The target is a putative translation initiation factor 1 (eIF-1/SUI1) from Pseudomonadota.

Here is its sequence: MCKQAAAPSGDGVARVRRETKGRKGKGVTTIAGLALEPLALAQLGKALKAQCGSGGTVKDGVIEIQGDHVEKVMTHLKQQGFSVKKSGG

And here is our starting antibody Fv, with VH and VL each numbered sequentially: VH: QVQLVESGGGVVRPGRSLRLSCAASGFTFSDANMNWVRQAPGKGLEWVAYINNDGDLKYYRDSVKGRFTISRDDSKNTLYLQMNSLRTEDTAVYYCARLEGIGVTSSSSSDENYVWGLGTTVTVSS VL: DIVMTQSPLSLSVTPGEPASISCRSSQSLLNLYGENPVDWYLQKPGHSPQLLIYLASNRASGVPDRFSGSGSGTEYTLKISRVEAEDVGVYYCMQRVQKPYTFGQGTKLEIK

The two are predicted to dock like this:
């Protein structure tokens, strides 16, 4: 019985991580755990892409921003009232 | 099960210092943005200070800036308020509180994350 | 700073009758996500504040359904459809859109 269709995933604590792809490039900055509805997640993703001046995607409850923007993303999310944790490195 | 317990209140003369502590239990303290709220005798509620969950973002009401310092020790599940240069107008019951749920929308928030302690009394008098 | 202005500041109500408390903010409280981060608290005599309503209209667990919240932008209302003796205390609205967080002055509710 599926009662969670369209329900947001995560516990609401924003987890920000830099993910590198092996030895190449700057990788991406990912934000997970947000527990936002898809529209709100897309709006946040758009705001973060604009603030970072970078491309990115929103997929499966996760926002990806191209490049290393961990500190800028964390600052933005804290100002929005999220509980925020840095993970990975 | 979820609990906040304040301590460290007392009676002091103007110009002295006190340190309040708030012991948290029943939730993941390192996830929580934390606040101090005070209430002078017979008066309303007044927000005093905020610290975010990872401890690097702090805000204060103007009347306490430069005198009060909020801090946290996540290894002890404890919130602190260092109160220096106390004034008679700082006399109040001081509450430790979570004033916001995790998440920023109603679909991601839980009311169980709104928690107040019982308060600790600070009296500043000559 | 965002000023929260409650009215009335005092209310005397016959049991079983409705009550309504309003809270006006000095600027819109609507956030980026379409929510209004205004919470309502009841402080019963001798107790810590307890949450009644969060995000303007969501009733907290354990709060009787005679309590309801509404509003958006700059105007917010707490309604009690039938006041009971246990509802005595001081009611506060609070905004948490921006620091400093600010409370209304409080509305003292008494039984007539």
């Amino acid at each position: 019985m599926c009662k969670q269709a369209a329900a947001p995933s995560g516990d609401g604590v924003a987890r920000v991580r830099r993910e590198t792809k092996g030895r190449k490039g700057k990788g991406v900055t990912t934000i997970a755990g947000l527990a936002l509805e898809p529209l709100a997640l897309a709006q946040l993703g758009k705001a973060l892409k604009a603030q970072c001046g970078s491309g990115g995607t929103v997929k499966d409850g996760v926002i990806e921003i191209q490049g290393d923007h961990v500190e800028k993303v964390m600052t933005h999310l804290k100002q929005q009232g999220f509980s925020v944790k840095k993970s990975g490195g | 099960q979820v609990q906040l317990v304040e301590s460290g209140g007392g009676v002091v003369r103007p110009g002295r210092s006190l340190r309040l502590s708030c012991a948290a239990s029943g939730f993941t303290f390192s996830d929580a943005n934390m606040n101090w709220v005070r209430q002078a005798p017979g008066k309303g509620l007044e927000w005093v200070a905020y610290i975010n969950n990872d401890g690097d973002l702090k805000y204060y009401r103007d009347s306490v800036k430069g005198r009060f310092t909020i801090s946290r020790d996540d290894s002890k599940n404890t919130l602190y308020l260092q109160m220096n240069s106390l004034r008679t107008e700082d006399t109040a019951v001081y509450y430790c509180a979570r004033l916001e749920g995790i998440g920023v929308t109603s679909s991601s928030s839980s009311d169980e994350n709104y928690v107040w302690g019982l308060g600790t009394t600070v009296t500043v008098s000559s | 700073d965002i000023v929260m202005t409650q009215s009335p500041l005092s209310l005397s109500v016959t049991p079983g009758e409705p009550a309504s408390i309003s809270c006006r903010s000095s600027q819109s409280l609507l956030n980026l996500y379409g929510e209004n981060p205004v919470d309502w608290y009841l402080q019963k005599p001798g107790h810590s504040p307890q949450l009644l309503i969060y995000l303007a209209s969501n009733r907290a667990s354990g709060v009787p359904d005679r309590f309801s919240g509404s509003g958006s932008g700059t105007e917010y209302t707490l309604k009690i459809s039938r006041v009971e003796a246990e509802d005595v205390g001081v009611y506060y609205c609070m905004q948490r859109v921006q620091k400093p967080y600010t409370f209304g002055q409080g509305t003292k509710l008494e039984i007539k």

Every structure and outcome we discuss is a computed prediction, and nothing has been measured in a lab.

## Candidate 1: VH D54L

We begin in CDR-H2, where VH D54L trades an aspartate for leucine. The starting design is our baseline, the best so far, and it has no reliable placement on the target, so we cannot say what the aspartate touches. The replacement is predicted to weaken binding. The placement stays uncertain, leaving no contacts to explain why.

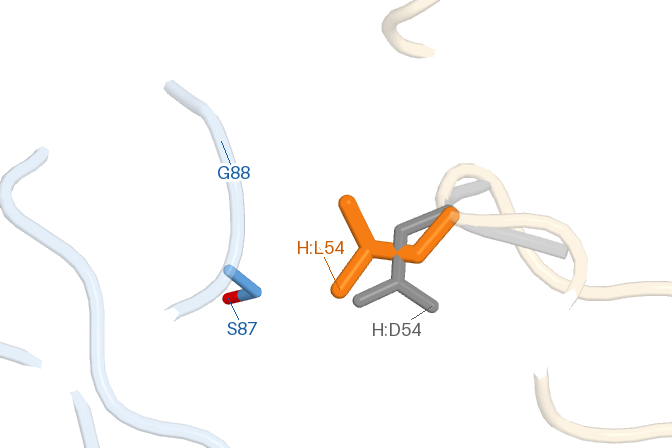
VH D54L near target S87 and G88, with the old binder overlaid on the new pose, the old side chain gray, the new one orange and target residues blue. Each close-up shows one of several predicted models, with close polar atoms joined by dashes; the text goes by what most predictions agree on, which may be fewer bonds.

## Candidate 2: VH N33D

VH N33D turns a CDR-H1 amide, whose partners are also unknown, into an acid. In the prediction, this variant looks like a worse binder than the baseline. The charge may be unwelcome, but we have no trustworthy complex in which to check.

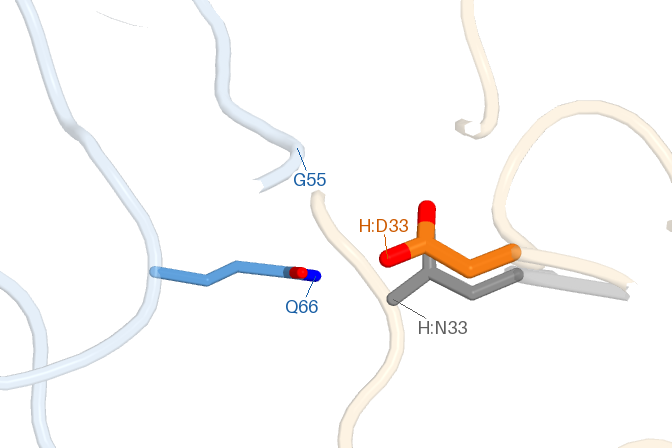
VH N33D near target G55 and Q66, with the old binder overlaid on the new pose.

## Candidate 3: VH D54M/S107Y and VL Y33S

Now three loops change together, through VH D54M/S107Y and VL Y33S, again without known contacts. The computed result is weaker binding. The antibody still has no convincing placement, and we cannot single out any one replacement.

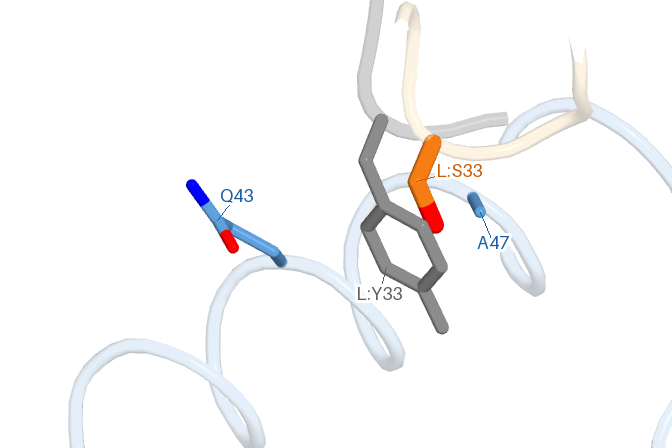
VL Y33S near target Q43 and A47, with the old binder overlaid on the new pose.

## Candidate 4: VH E100N

VH E100N swaps a CDR-H3 glutamate, its surroundings uncertain, for a shorter, neutral asparagine. The modeled complex suggests that this greatly tightens binding, and it becomes our baseline. We can now read an interface, yet the asparagine makes no consistent contact in it. Perhaps the benefit lies in removing a charge that disfavors this docking or loop shape.

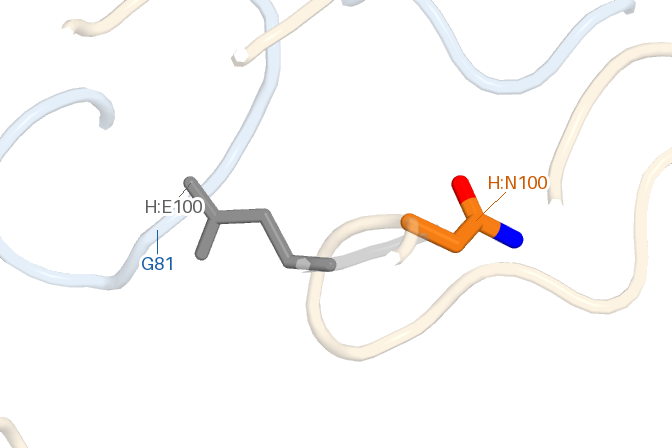
VH E100N with target G81.

## Candidate 5: VH T28V/D31P/N52D

Next comes VH T28V/D31P/N52D. VH T28 grazes target K85, and VH N52 grazes target K78. VH D31 rests against target V13, hydrogen-bonds through its backbone to S83 and forms a salt bridge with K85, though it sits near the like-charged D11.

Together, the replacements are predicted to weaken binding. VH D52 gains a salt bridge to target K78, but VH D54 loses contact there, and target K85 loses both its salt bridge and its hydrogen bond from VH S30. Those losses plausibly outweigh the gain.

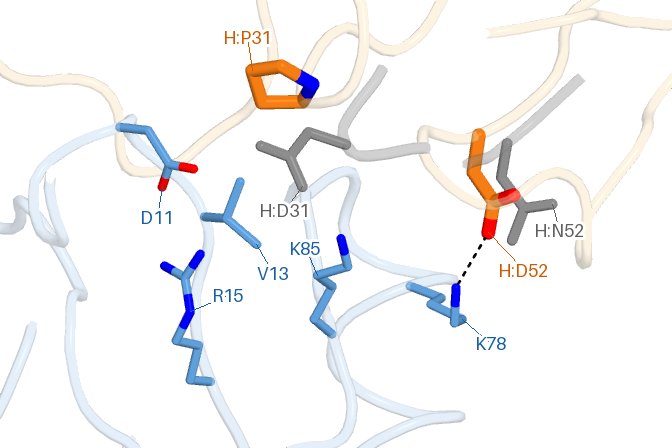
VH D31P/N52D with target D11, V13, R15, K78 and K85.

## Candidate 6: VH L57Q

VH L57Q puts a polar amide where a CDR-H2 leucine leans on target K78. As modeled, the variant looks like a poorer binder than the baseline. Glutamine still reaches that lysine, so the contacts alone don't explain it. Leucine may better suit the lysine's hydrocarbon stem.

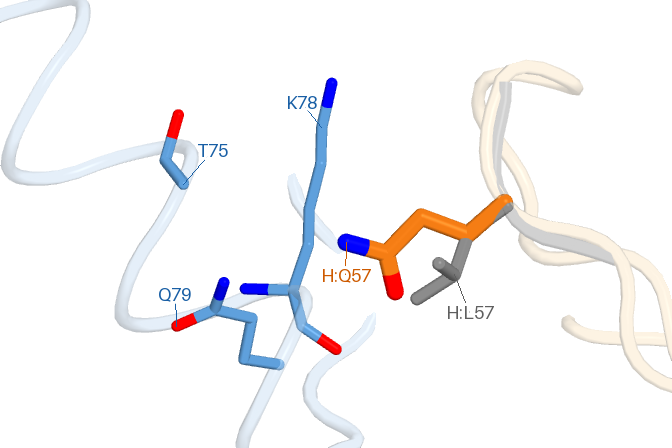
VH L57Q with target T75, K78 and Q79.

## Candidate 7: VH D31L

With VH D31L, we change only the aspartate that pairs with target K85. The computation gives much weaker binding. Leucine keeps the backbone bond to target S83 and lies against V13 and K85, but the salt bridge goes, along with the hydrogen bond from VH S30. This lysine seems to need polar partners.

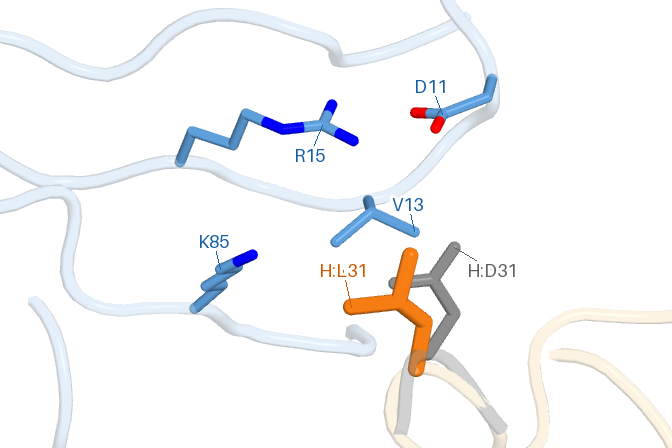
VH D31L with target D11, V13, R15 and K85.

## Candidate 8: VL E35L

Over in CDR-L1, VL E35L replaces a glutamate that has no lasting contact with the target. The modeled complex points to tighter binding, so we carry this forward alongside VH E100N.

The leucine settles against A40 on a target helix. Nearby, VL Y33 reaches target A47 and shifts its hydrogen bond from target Q80 to H76, while VH N100 gains one to target S83. A nonpolar side chain probably suits this largely hydrophobic patch better than an acid does.

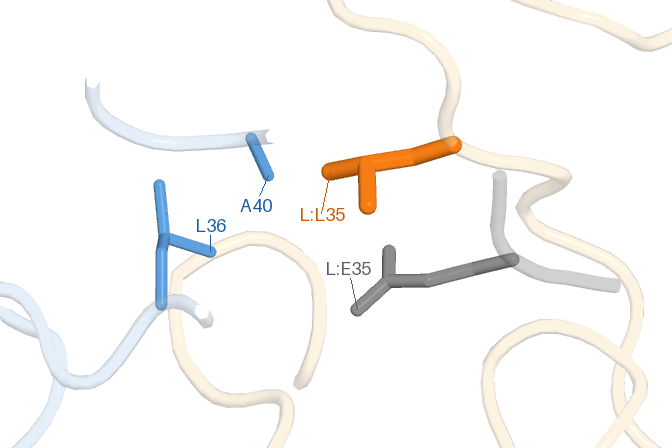
VL E35L with target L36 and A40.

## Candidate 9: VL L35W

VL L35W puts a large aromatic ring in place of that leucine on target A40. Predicted binding is essentially unchanged, and leucine stays. Tryptophan spreads across target L36, A40, L44 and F82 and hydrogen-bonds to Q43, but VL G34 loses its own bond to that glutamine. The effects may cancel: more contact need not mean a better design.

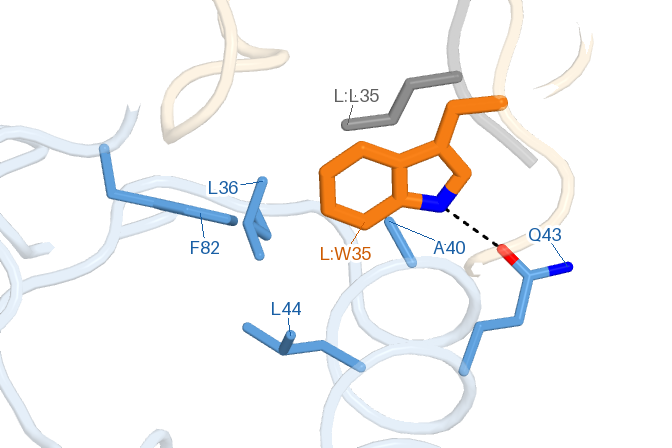
VL L35W with target L36, A40, Q43, L44 and F82.

## Candidate 10: VH N100L

VH N100L removes the amide now hydrogen-bonded to target S83. In the model, this variant looks like neither a better nor a worse binder, so we keep asparagine. Leucine finds no stable partner, which supports the idea that losing the glutamate is what matters here.

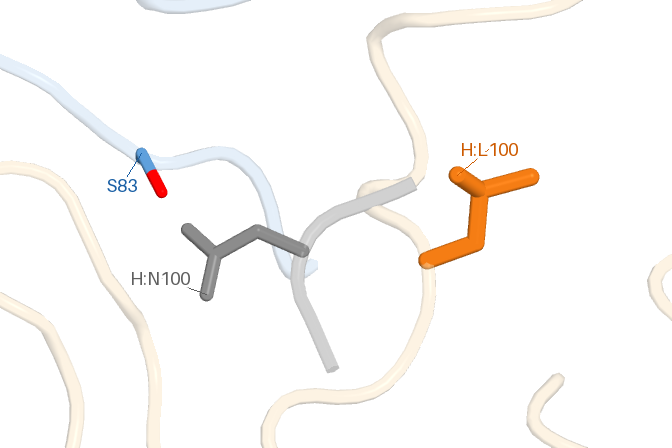
VH N100L with target S83.

## Candidate 11: VH T28E

VH T28E places an acid where a CDR-H1 threonine brushes target K85. Computed binding is about the same, and the baseline stands. Glutamate also just skims the lysine, apparently too peripheral to form a salt bridge.

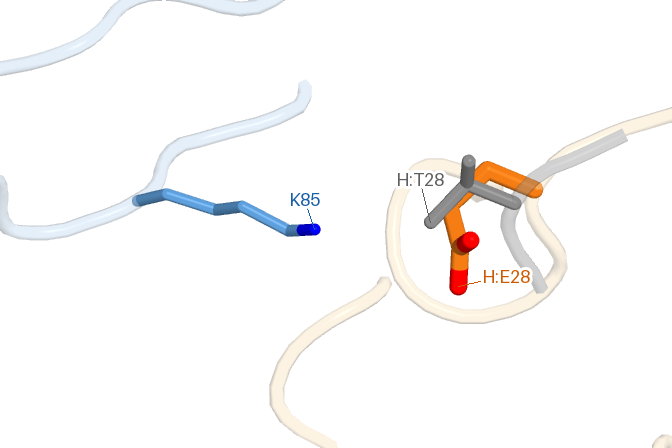
VH T28E with target K85.

## Candidate 12: VH S108Y

VH S108Y enlarges a CDR-H3 serine that makes no regular contact. The modeled complex suggests no real change in binding, and serine stays. Tyrosine doesn't engage the target either, so its ring presumably has little to contribute.

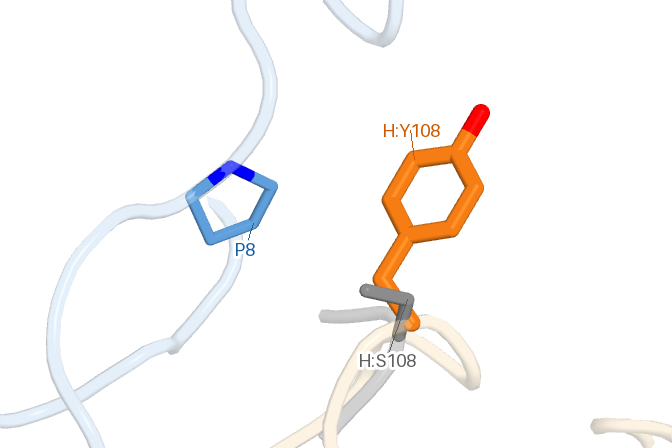
VH S108Y with target P8.

## Candidate 13: VL G34L

VL G34L adds a side chain to a CDR-L1 glycine whose backbone hydrogen-bonds to target Q43. This leaves predicted binding about where it is, so we retain glycine. Leucine gives up the bond and nestles against target L39 and Q43, possibly an even trade.

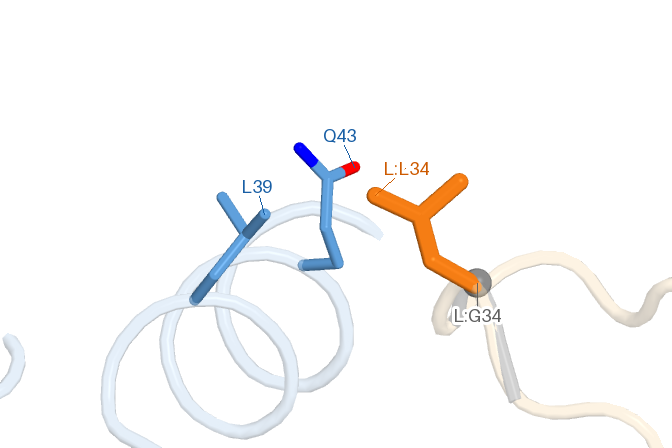
VL G34L with target L39 and Q43.

## Candidate 14: VH S30E/N53I/L57D

Consider VH S30E/N53I/L57D. In the baseline, VH S30 hydrogen-bonds to target K85, VH N53 touches target S83 and bonds to the V84 backbone, and VH L57 lies along target K78. The variant is predicted to be a far worse binder.

The new acids hardly reach their lysines, and isoleucine touches target S83 and K85 without the backbone bond. VH D31 and N33 also lose their bonds to target S83 and G81, and VH D54 slips off target K78. The polar network seems to unravel, though we cannot apportion the blame.

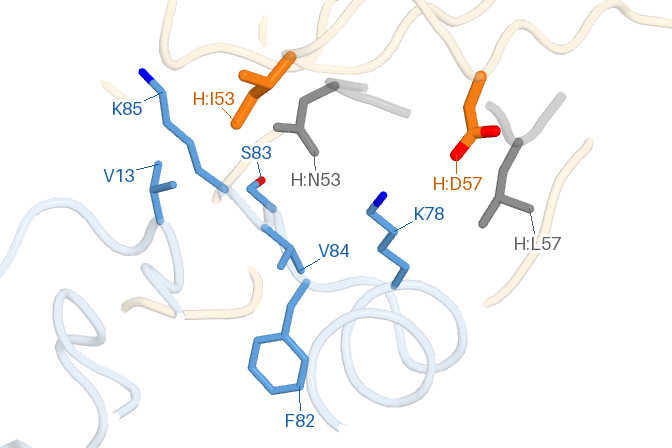
VH N53I/L57D with target K78, S83, V84 and K85.

## Candidate 15: VH Y50F/G103N/V104I

VH Y50F/G103N/V104I spans CDR-H2 and CDR-H3. VH Y50 lightly touches target G81, VH G103 bonds backbone to backbone with target A35, and VH V104 sits against that alanine. Binding is computed to be much weaker.

Phenylalanine has no firm contact, asparagine meets target G12 and F82, and isoleucine moves to target E37. Both VH 103 and VH T105 lose their main-chain bonds to target A35. That pairing may depend on glycine's small size and flexibility, but no candidate tests this alone.

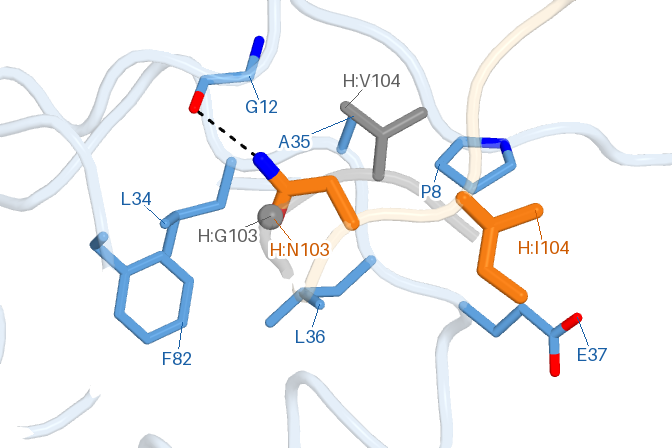
VH G103N/V104I with target G12, A35, E37 and F82.

## Candidate 16: VH D31N/S109G/D111N

VH D31N/S109G/D111N revisits the aspartate near target D11 and K85. In CDR-H3, VH S109 grazes target G10, and VH D111 has no persistent partner. The modeled complex suggests tighter binding, and all three replacements join the baseline.

VH N31 hydrogen-bonds to both target D11 and K85 while preserving the V13 and S83 contacts. The other two new residues make no steady contact. Relieving the repulsion from target D11 is an attractive explanation, although the CDR-H3 replacements could contribute indirectly.

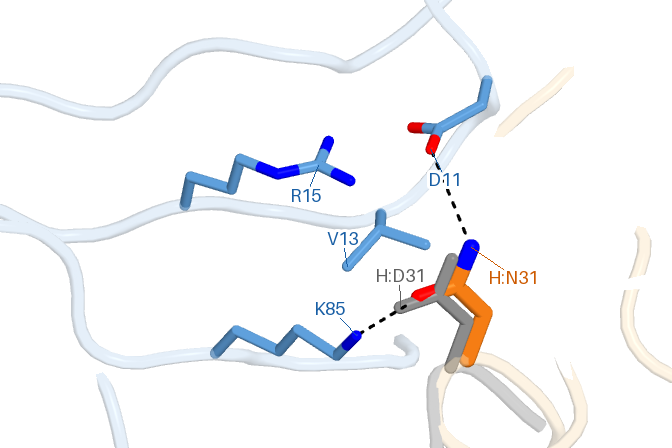
VH D31N with target D11, V13, R15 and K85.

## Candidate 17: VH N31L

VH N31L exchanges the amide linking target D11 and K85 for a hydrocarbon of similar size. It weakens predicted binding. Leucine still touches target V13 and K85 and keeps the backbone bond to S83, but the side-chain hydrogen bonds vanish, as does the one from VH S30. Again, filling the space appears insufficient here.

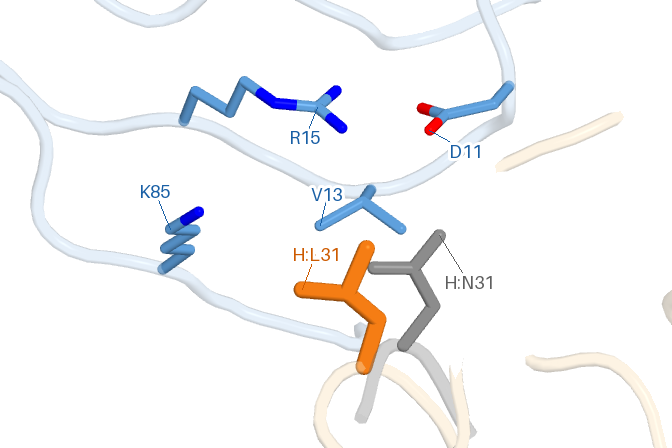
VH N31L with target D11, V13, R15 and K85.

## Candidate 18: VH I102Y

VH I102Y alters the CDR-H3 isoleucine resting on target F82. As predicted by the model, the variant binds neither better nor worse, and isoleucine stays. Tyrosine keeps that contact and adds a hydrogen bond to the target Q80 backbone, which may merely replace a bond to water.

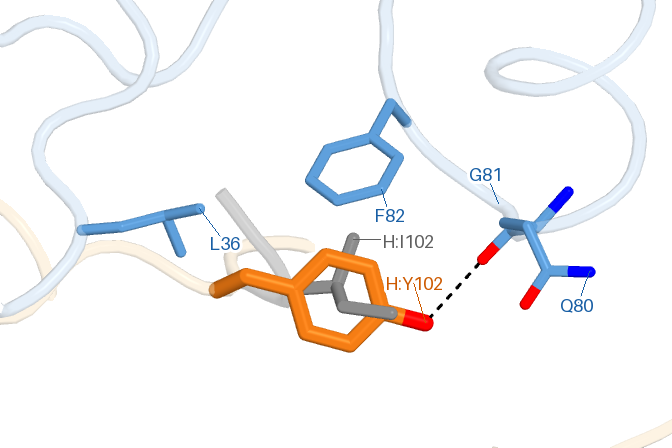
VH I102Y with target L36, Q80, G81 and F82.

## What this target wants

Our best design carries VH D31N/E100N/S109G/D111N and VL E35L. Its interface is confidently modeled, and it is predicted to bind far better than the start.

Here is its sequence: VH: QVQLVESGGGVVRPGRSLRLSCAASGFTFSNANMNWVRQAPGKGLEWVAYINNDGDLKYYRDSVKGRFTISRDDSKNTLYLQMNSLRTEDTAVYYCARLNGIGVTSSSGSNENYVWGLGTTVTVSS VL: DIVMTQSPLSLSVTPGEPASISCRSSQSLLNLYGLNPVDWYLQKPGHSPQLLIYLASNRASGVPDRFSGSGSGTEYTLKISRVEAEDVGVYYCMQRVQKPYTFGQGTKLEIK

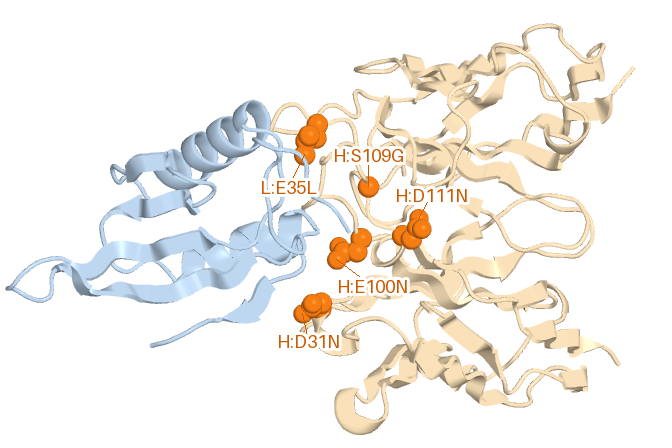
The final complex, with the target pale blue, the binder pale orange and side chains that differ from the start as orange spheres.

So what do the predictions favor? Along target G81 to K85, they favor compact hydrogen-bonding side chains: VH S30, N31, N33 and N53, with a neutral amide at VH 31 also accommodating target D11. Target K78 takes salt bridges from VH D54 and D56 and nonpolar contact from VH L57.

In CDR-H3, they favor keeping VH G103 and T105 paired with the backbone of target A35, with isoleucine or tyrosine at VH 102 against target F82. On the helix around target A40 and Q43, VL Y33 supplies an aromatic ring, and VL 35 does better hydrophobic than acidic.

The predictions argue against glutamate at VH 100, leucine at VH 31, glutamine at VH 57, and combinations that disrupt the backbone hydrogen bonds. Extra bulk at the edges is tolerated, but brings no expected gain in binding.